# Side-chain substitutions in a minibinder against a GCN5 family acetyltransferase

The target, a GCN5 family acetyltransferase from Gammaproteobacteria (possibly a single domain): MSSADLPALYDIYTDKEVVNNNRYLPDIKREEFDSMFNDSQLNFVAVESDGELLGHLAINSTPKPRLKHSASFGIAVAKTSRGKGVGRFLMEYLLSYCDEQLNLTRLELEVHANNVAALALYKSFGFEVEGTKRKAVLVEDDLIDIVIMSRVQT

The starting design, a minibinder of 74 residues: SKPFLIEPAFGKPFLKKGATIFDLLLESKDGKRQRPYRSLVPERFVDRYKENIEEMKKNGYKVLSLKETIVKEN

Here is the predicted structure of the unmutated complex.
């Protein structure tokens, strides 16, 4: 996939529900959004057979030697594609890729505490809560706790 | 209900030994378009990927070609 996918990704990431559950601002401009992608990420997209972009997976790792066993990730699903198993499909791919290709021991994420559906999804894939950042982010007029979760393999 | 594929986005693929590259040429349901798709598929996801291909066939998509390449070195 190429920079030609950026308009569809922009539409996914500027949806209000997606914005309220991740770090992207509601009014992020296209040029700023495009600058957030770089070679340090592994990016994958779920596409329908006619080419429609349904979701995005980003795997973020650091090159630091003491952190090479771990990564974080982000998943976003297009509004029109919710309820169709895209999020679960991307999670299955993520775990296979990280375990086989990256040999990671630890995957971690941050999720808004009020995102009950995402918390349940991550728990179903073996993620456990490690802690809570209290009132860590302002979303509209509310201060939201951020839950830290991880999946650790021994 | 709709089958979907996974593809790398942006930049160069970073491939490791043991993954499979699938190069798929798919004809749309209406027969008017042909599109190439490239998927990087970890070994444990290969069966899941192939199930999606079979589901596409069931839904009227025509698989014009499918090439598997196992990455031996990167």
């Amino acid at each position: 996939m190429s920079s030609a996918d950026l308009p569809a990704l922009y539409d996914i990431y500027t949806d209000k529900e997606v914005v309220n559950n991740n770090r992207y601002l509601p009014d992020i401009k296209r040029e700023e959004f495009d600058s957030m992608f770089n070679d340090s990420q592994l990016n994958f997209v779920a596409v329908e057979s006619d080419g429609e972009l349904l979701g995005h997976l980003a795997i973020n790792s650091t090159p630091k030697p003491r952190l090479k066993h771990s990564a974080s990730f982000g998943i976003a699903v297009a509004k029109t594609s919710r309820g169709k198993g895209v999020g679960r499909f991307l999670m299955e791919y993520l775990l296979s890729y990280c375990d086989e290709q990256l040999n990671l021991t630890r995957l971690e994420l941050e999720v808004h505490a009020n995102n009950v559906a995402a918390l349940a999804l991550y728990k179903s894939f073996g993620f456990e809560v490690e802690g809570t950042k209290r009132k860590a982010v302002l979303v509209e007029d509310d201060l939201i706790d951020i839950v830290i979760m991880s999946r650790v393999q021994t | 209900s709709k089958p979907f594929l996974i593809e790398p986005a942006f930049g160069k693929p970073f491939l490791k030994k043991g993954a499979t590259i699938f190069d798929l040429l798919l004809e749309s349901k209406d027969g008017k378009r042909q599109r190439p798709y490239r998927s990087l598929v970890p070994e444990r996801f290969v069966d899941r990927y192939k199930e999606n291909i079979e589901e596409m066939k069931k839904n009227g998509y025509k698989v014009l070609s499918l090439k598997e390449t196992i990455v031996k070195e990167n």

In the starting complex, the binder's first strand and the loop after it paired with a target strand through backbone hydrogen bonds to Asn43, Val45 and Val47. Binder Phe4, Ile6 and Phe45 covered a hydrophobic patch around target Phe89 and Tyr93. The binder's helix began beside the acidic target residues Asp99 and Glu100, and its third strand met the target loop from Glu48 to Gly51.

All structures and effects on binding described here were computed, so they are plausible estimates and not measurements.

## Variant 1: L40I

Leu40, in the binder's third strand, lay against target Tyr97 and made a backbone hydrogen bond to Tyr93. With L40I, the design ranked about the same, and the substitution was not kept. Isoleucine retained the bond but lost the Tyr97 contact, suggesting that this packing mattered little.

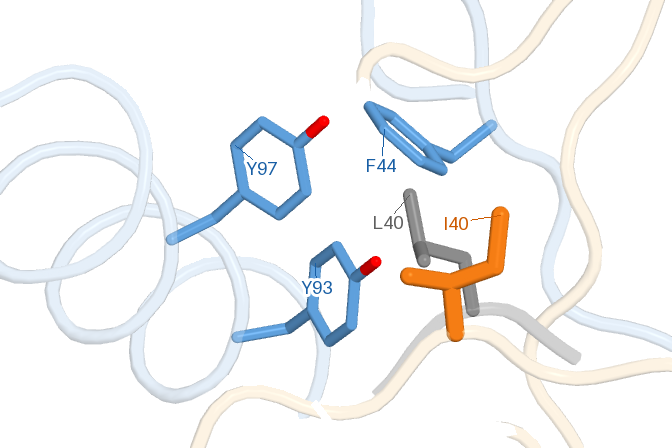
L40I near target Phe44, Tyr93 and Tyr97, with the old side chain gray, the new one orange and target residues blue. Dashes in these pictures mark polar contacts in a single prediction; a bond that most other predictions lack is treated as absent in the text.

## Variant 2: A19S, D30N and E43P

Binder Ala19 grazed target Gln101, and Asp30, in a loop, had no lasting contact. Glu43, at the start of the binder's helix, made a backbone hydrogen bond to target Glu100 while placing two negative charges close together.

The ranking hardly moved, so the starting design stayed. Ser19 hydrogen-bonded to target Gln101, and Pro43 rested on Glu100 without the backbone bond. Losing that bond may have offset any relief from charge repulsion.

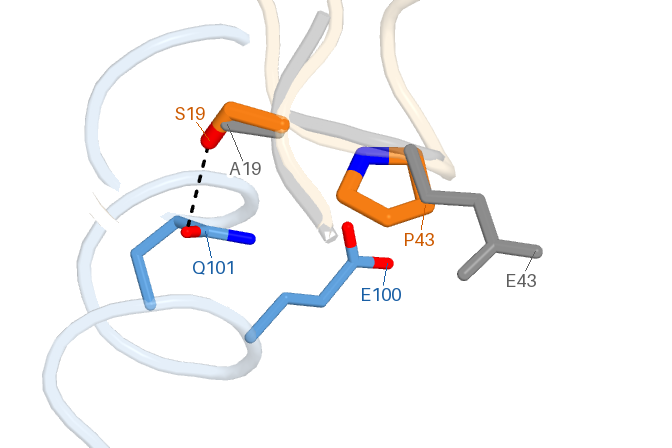
E43P and A19S beside target Glu100 and Gln101.

## Variant 3: F14V, R35K and N52L

The backbone of binder loop residue Phe14 bonded to target Tyr97, Arg35 in the third strand bonded to the backbone of target Asp50, and Asn52 in the helix brushed target Phe89. This combination ranked worse and was dropped. The binder could not be placed reliably, which left the cause unknown.

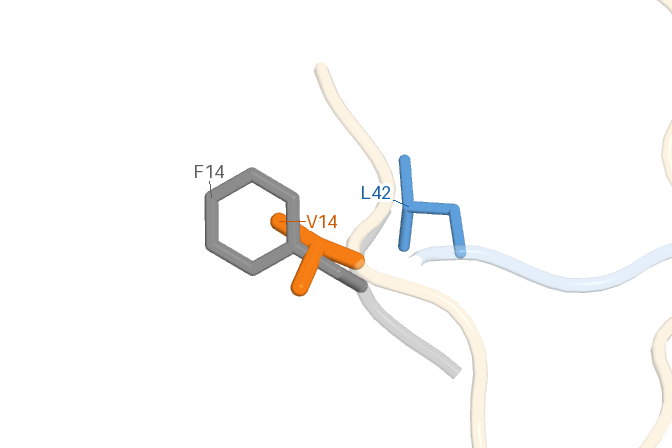
F14V next to target Leu42.

## Variant 4: A19S

Ala19, on the binder's second strand and just within reach of target Gln101, was now changed alone. The result was essentially a tie, and alanine stayed. The serine hydroxyl bonded to Gln101 while binder Lys16 lost its backbone bond to that residue, perhaps an even trade.

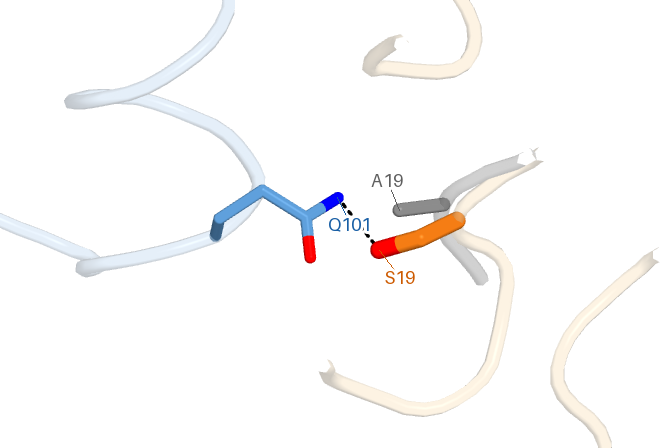
A19S next to target Gln101.

## Variant 5: R44K

Arg44, early in the binder's helix, packed against target Asp99 and Glu100 and formed salt bridges with them. R44K ranked level with the starting design and was not adopted. Lysine kept only the backbone bond to Glu100. A positive charge near this acidic patch may have sufficed without direct pairing.

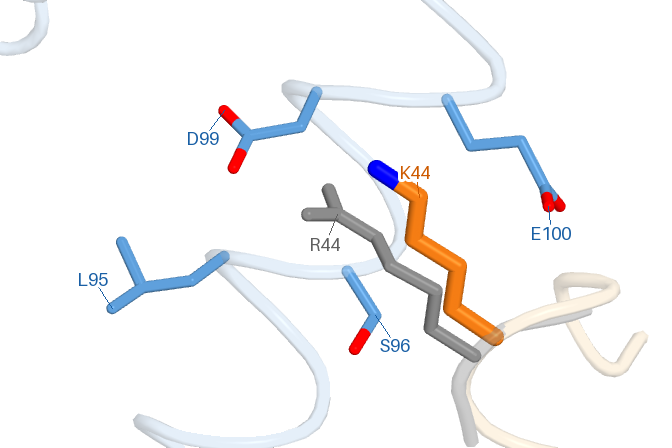
R44K among target Leu95, Ser96, Asp99 and Glu100.

## Variant 6: Y61F

Binder loop residue Tyr61 both touched and hydrogen-bonded to target Ser49 and Asp50. Removing its hydroxyl made no real difference to the ranking, and tyrosine remained. Phenylalanine preserved the packing without the bonds, which may have been worth little because water can satisfy the same groups.

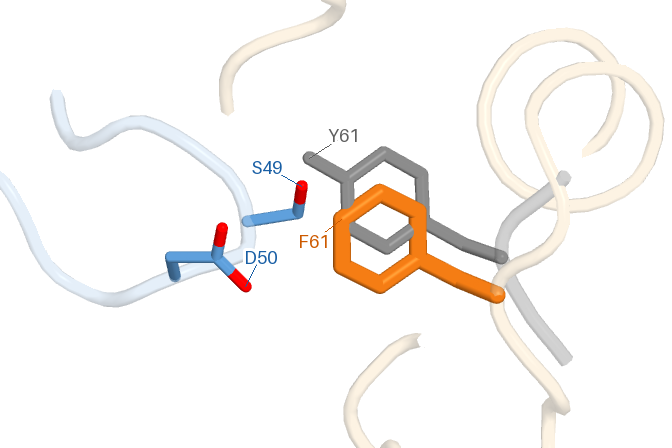
Y61F beside target Ser49 and Asp50.

## Variant 7: L5K

Leu5, in the binder's first strand, paired backbone to backbone with target Val47. The lysine variant ranked worse and was discarded. No dependable complex was predicted. Lysine can make the same backbone bond, so leucine's nonpolar side chain may have helped hold the strand in position.

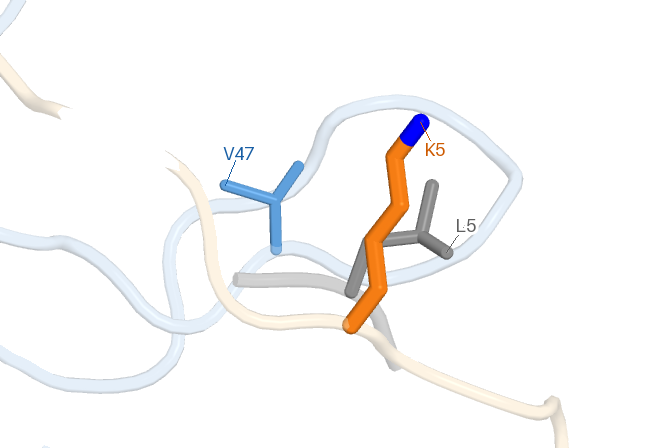
L5K opposite target Val47.

## Variant 8: P3R, P8N and F10Y

Binder Pro3 skimmed target Glu48 and Ser49, and Pro8 in the first strand rested on target Phe44. In the following loop, Phe10 nestled among target Leu6, Leu9, Phe37 and Asn43.

Together the substitutions ranked worse and were not retained. The binding arrangement was uncertain. Removing the prolines could have loosened the strand, or the new hydroxyl could have suited a largely hydrophobic pocket poorly.

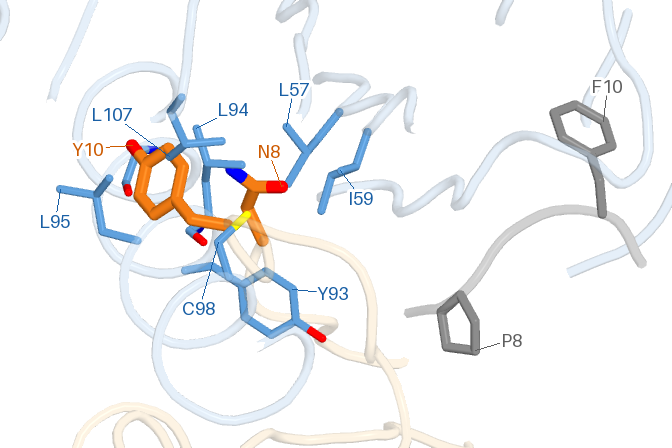
F10Y and P8N, laid onto the earlier design's pose, with target residues including Leu57, Ile59, Tyr93 and Leu94.

## Variant 9: E43K

Binder Glu43 bonded through its backbone to target Glu100, with the two carboxylates close together. Reversing its charge ranked better, and this variant became the best design so far.

Lys43 kept the backbone bond, which proline had lost in variant 2, and removed the like-charge pairing. A positive side chain and an intact backbone NH probably both suited this acidic site. Elsewhere, binder Phe10 gained a backbone bond to target Asn43, and binder Tyr37 bonded to the backbone of target Gly51.

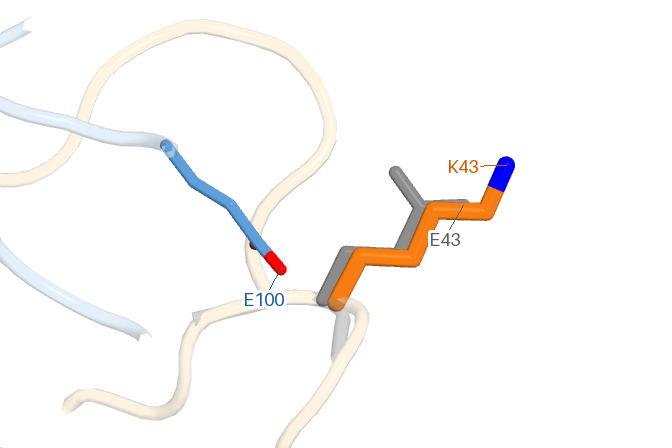
E43K beside target Glu100.

## Variant 10: K2H

Near the binder's N-terminus, Lys2 formed a salt bridge with target Glu48. K2H ranked worse than the E43K design, so lysine stayed. Histidine, shorter and mostly uncharged, lay against target Lys84 instead, and binder Phe10 lost its new backbone bond. Giving up a positive charge near Glu48 was a plausible cause.

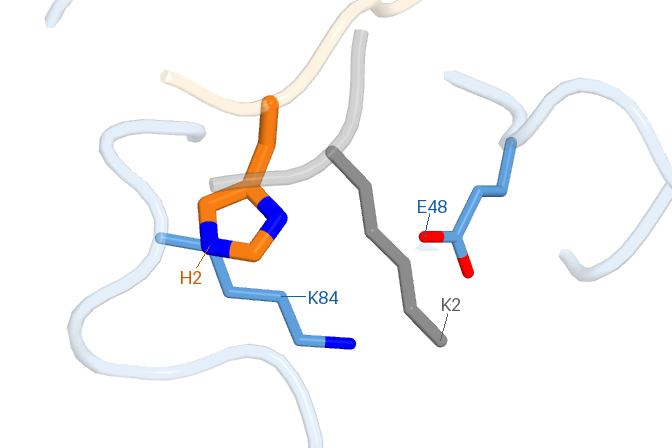
K2H with target Glu48 and Lys84.

## Variant 11: F10W

Binder Phe10 occupied the pocket formed by target Leu6, Leu9, Phe37 and Asn43, and also reached Met1 and Ser3. Enlarging the ring left the ranking about where it was, and F10W was not carried forward. Tryptophan kept the pocket contacts and added backbone pairing with Asn43, but lost Met1 and Ser3. The pocket apparently accepted either ring.

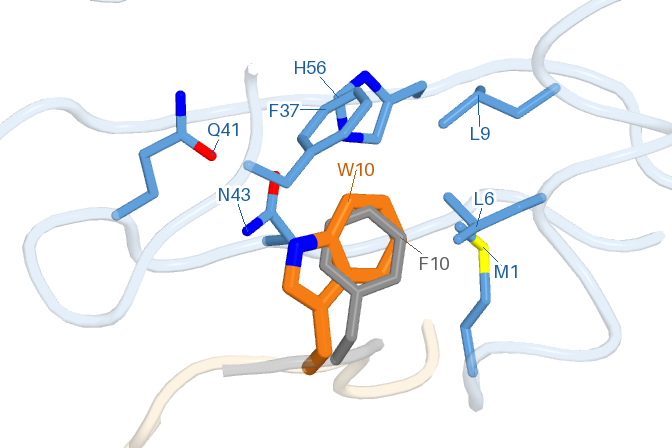
F10W among target residues including Leu6, Leu9, Phe37 and Asn43.

## Variant 12: L5R, A9I and L15G

Binder Leu5 and Ala9 paired with the backbones of target Val47 and Asn43 respectively, while Leu15, in a binder loop, touched target Gln101. The variant ranked far worse and was rejected. It had no trustworthy placement on the target. A charge at position 5 echoed variant 7, although crowding by Ile9 or flexibility at Gly15 could also have contributed.

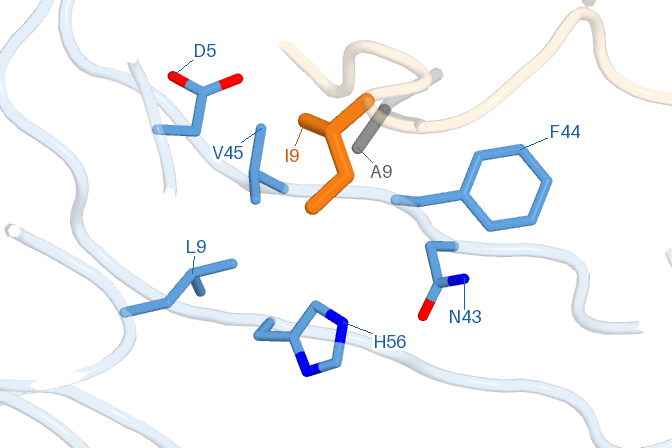
A9I near target residues including Asn43, Phe44 and Val45.

## Variant 13: R44M

In the best design so far, binder Arg44 formed a salt bridge with target Asp99 and hydrogen bonds with Leu95 and Glu100. Methionine ranked worse, and arginine was retained. Met44 packed against target Ser96 and Glu100 and kept its backbone bond to Glu100, but the other polar contacts disappeared. Since lysine had been tolerated, the missing charge was the likeliest reason.

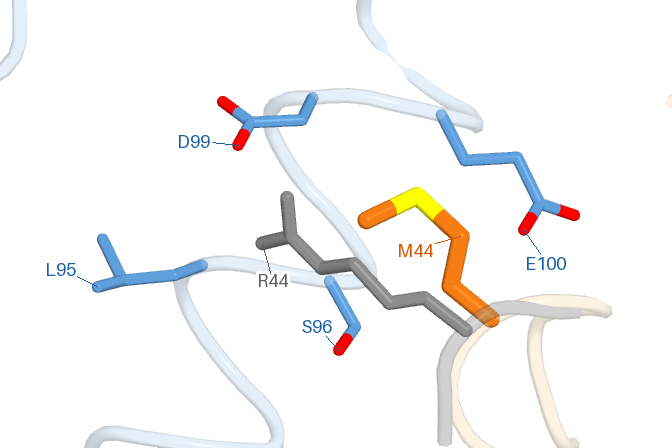
R44M among target Leu95, Ser96, Asp99 and Glu100.

## Variant 14: L5K, G11N and Y37F

Binder Leu5 paired with target Val47, and loop residue Gly11 lightly met target Gln41. Tyr37, on the binder's third strand, lay on Val47 and bonded to the target backbone at Glu48, Ser49 and Gly51.

This set ranked far worse and was abandoned. Its contacts could not be modelled with confidence. L5K had already hurt on its own and was the leading suspect, but the other substitutions were not isolated.

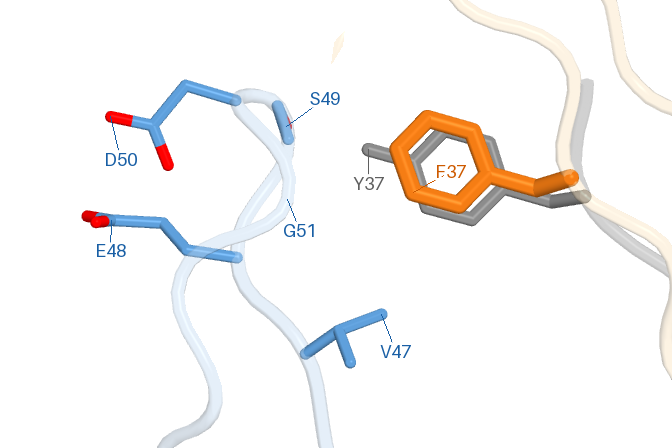
Y37F, laid onto the earlier design's pose, beside target Val47 through Gly51.

## Variant 15: F14P, Y37F and V41L

Binder Phe14 touched target Leu42 and Leu102 and made a backbone bond to Tyr97. In the binder's third strand, Tyr37 bonded to the target loop around Ser49, and Val41 had no stable contact. The combination ranked better, and all three substitutions joined E43K in the best design so far.

Pro14 kept the Leu42 contact and the Tyr97 bond. Phe37 lay against target Val47, Ser49 and Gly51 without hydrogen bonds, Leu41 just reached target Tyr93, and binder Tyr49 gained contact with target Phe89. A stiffer loop or closer packing may have helped, but no single substitution could be credited.

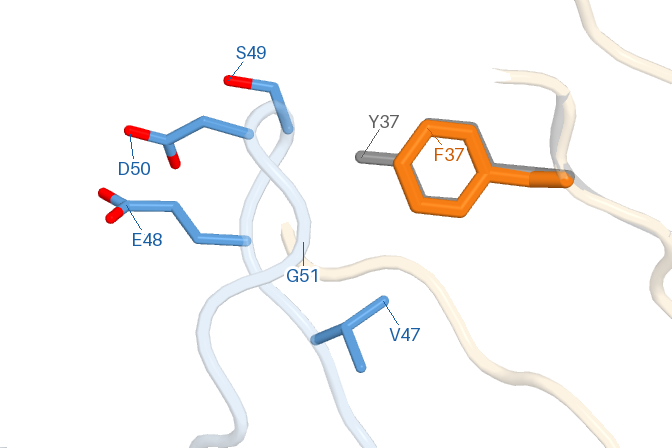
Y37F beside target Val47 through Gly51.

## Variant 16: K2N, P42K and R48A

Binder Lys2 and Arg48 formed salt bridges with target Glu48 and Glu92 respectively. Pro42, just before the binder's helix, sat among target Tyr93, Ser96, Tyr97 and Glu100.

Replacing all three ranked far worse, so none was kept. The prediction gave no reliable complex. Losing complementary charges along with a rigid, well-packed proline probably removed too much support, though their separate shares were unknown.

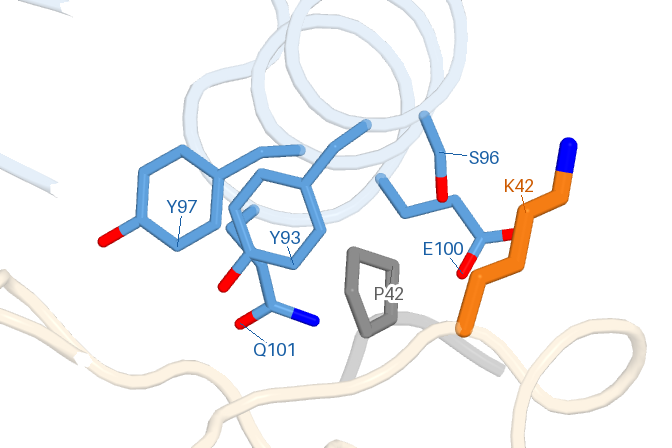
P42K among target Tyr93, Ser96, Tyr97, Glu100 and Gln101.

## Variant 17: P3N, M56A and I70V

Met56, in the binder's helix, touched target Ser49. Neither binder Pro3 nor Ile70, in the fourth strand, had a persistent target contact at this stage. The variant ranked better and became the best design so far.

Asn3 hydrogen-bonded to Ser49, while Ala56 scarcely reached it. A polar partner may have suited that serine better, although the substitutions were not tested separately. Binder Lys2 kept its charge but lost its salt bridge to target Glu48, so that bridge appeared dispensable here.

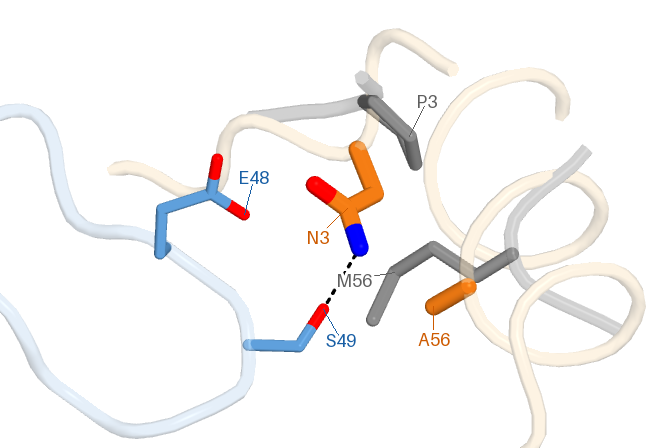
P3N and M56A near target Glu48 and Ser49.

## Variant 18: G11Q, F37L and L41T

Binder Gly11 had no regular partner, Phe37 covered target Val47, Ser49 and Gly51, and binder Leu41 grazed target Tyr93. These substitutions ranked worse and were set aside. Gln11 reached target Asp39, but Leu37 kept only a faint contact with Val47, and Thr41 had no consistent one. Reduced packing along the third strand probably outweighed the gains.

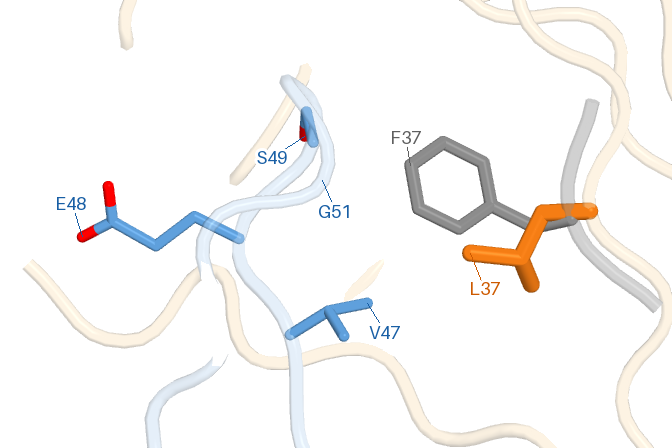
F37L beside target Val47, Glu48, Ser49 and Gly51.

## Variant 19: L5I, F37Y and K43P

Binder Leu5 paired with target Val47, Phe37 lay on the adjoining target loop, and the backbone of binder Lys43 bonded to target Glu100. Against the best design so far, the variant ranked far worse and was dropped.

Ile5 kept the pairing and added packing on Val47, and Tyr37 regained its loop hydrogen bonds. Pro43 touched Glu100 but lacked both the charge and the backbone bond, and binder Arg44 lost a bond to target Ser96. Disruption at the start of the helix was a plausible cause, though the other substitutions may have shared the cost.

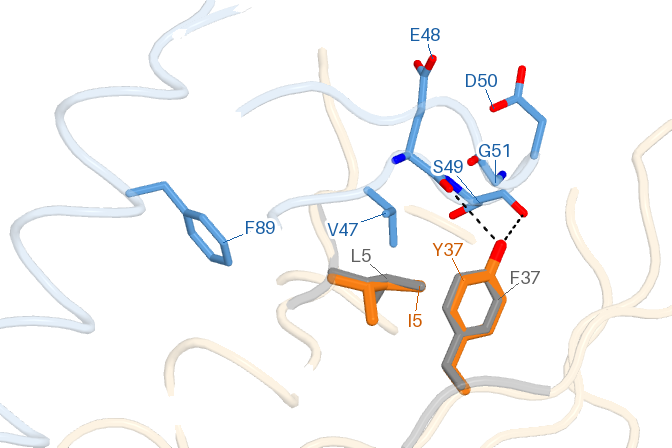
F37Y and L5I with target Val47 through Gly51 and Phe89.

## The final design and what the target favored

The best design overall came from variant 17: SKNFLIEPAFGKPPLKKGATIFDLLLESKDGKRQRPFRSLLPKRFVDRYKENIEEAKKNGYKVLSLKETVVKEN

It carried P3N, F14P, Y37F, V41L, E43K, M56A and I70V. It ranked far better than the starting design, and its interface was predicted with confidence.

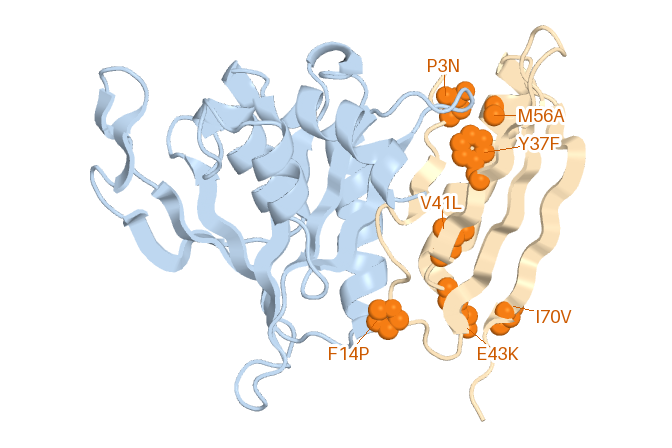
The whole final complex, with the target pale blue, the binder pale orange and side chains that differ from the start as orange spheres.

The predictions favored backbone pairing of binder positions 5, 7 and 9 with target Val47, Val45 and Asn43, with leucine at position 5. Hydrophobic packing surrounded that pairing. Binder Phe4, Ile6, Pro42 and Phe45 covered the region around target Phe89 and Tyr93, although none was tested alone. Position 10 accepted phenylalanine or tryptophan in the pocket by target Leu6, Leu9 and Phe37.

Facing target Asp99 and Glu100, the predictions favored positive side chains at binder positions 43 and 44, with their backbone hydrogen bonds intact. Binder Arg48 similarly complemented target Glu92. At the target loop around Ser49, the best design used phenylalanine at position 37 and asparagine at position 3, each supported only by combined substitutions.

The clearest things to avoid for predicted binding were lysine at binder position 5, methionine at 44 and histidine at 2. Proline in place of Lys43 and a smaller side chain at 37 were also suspect. Extra hydrogen bonds alone did not reliably improve the ranking.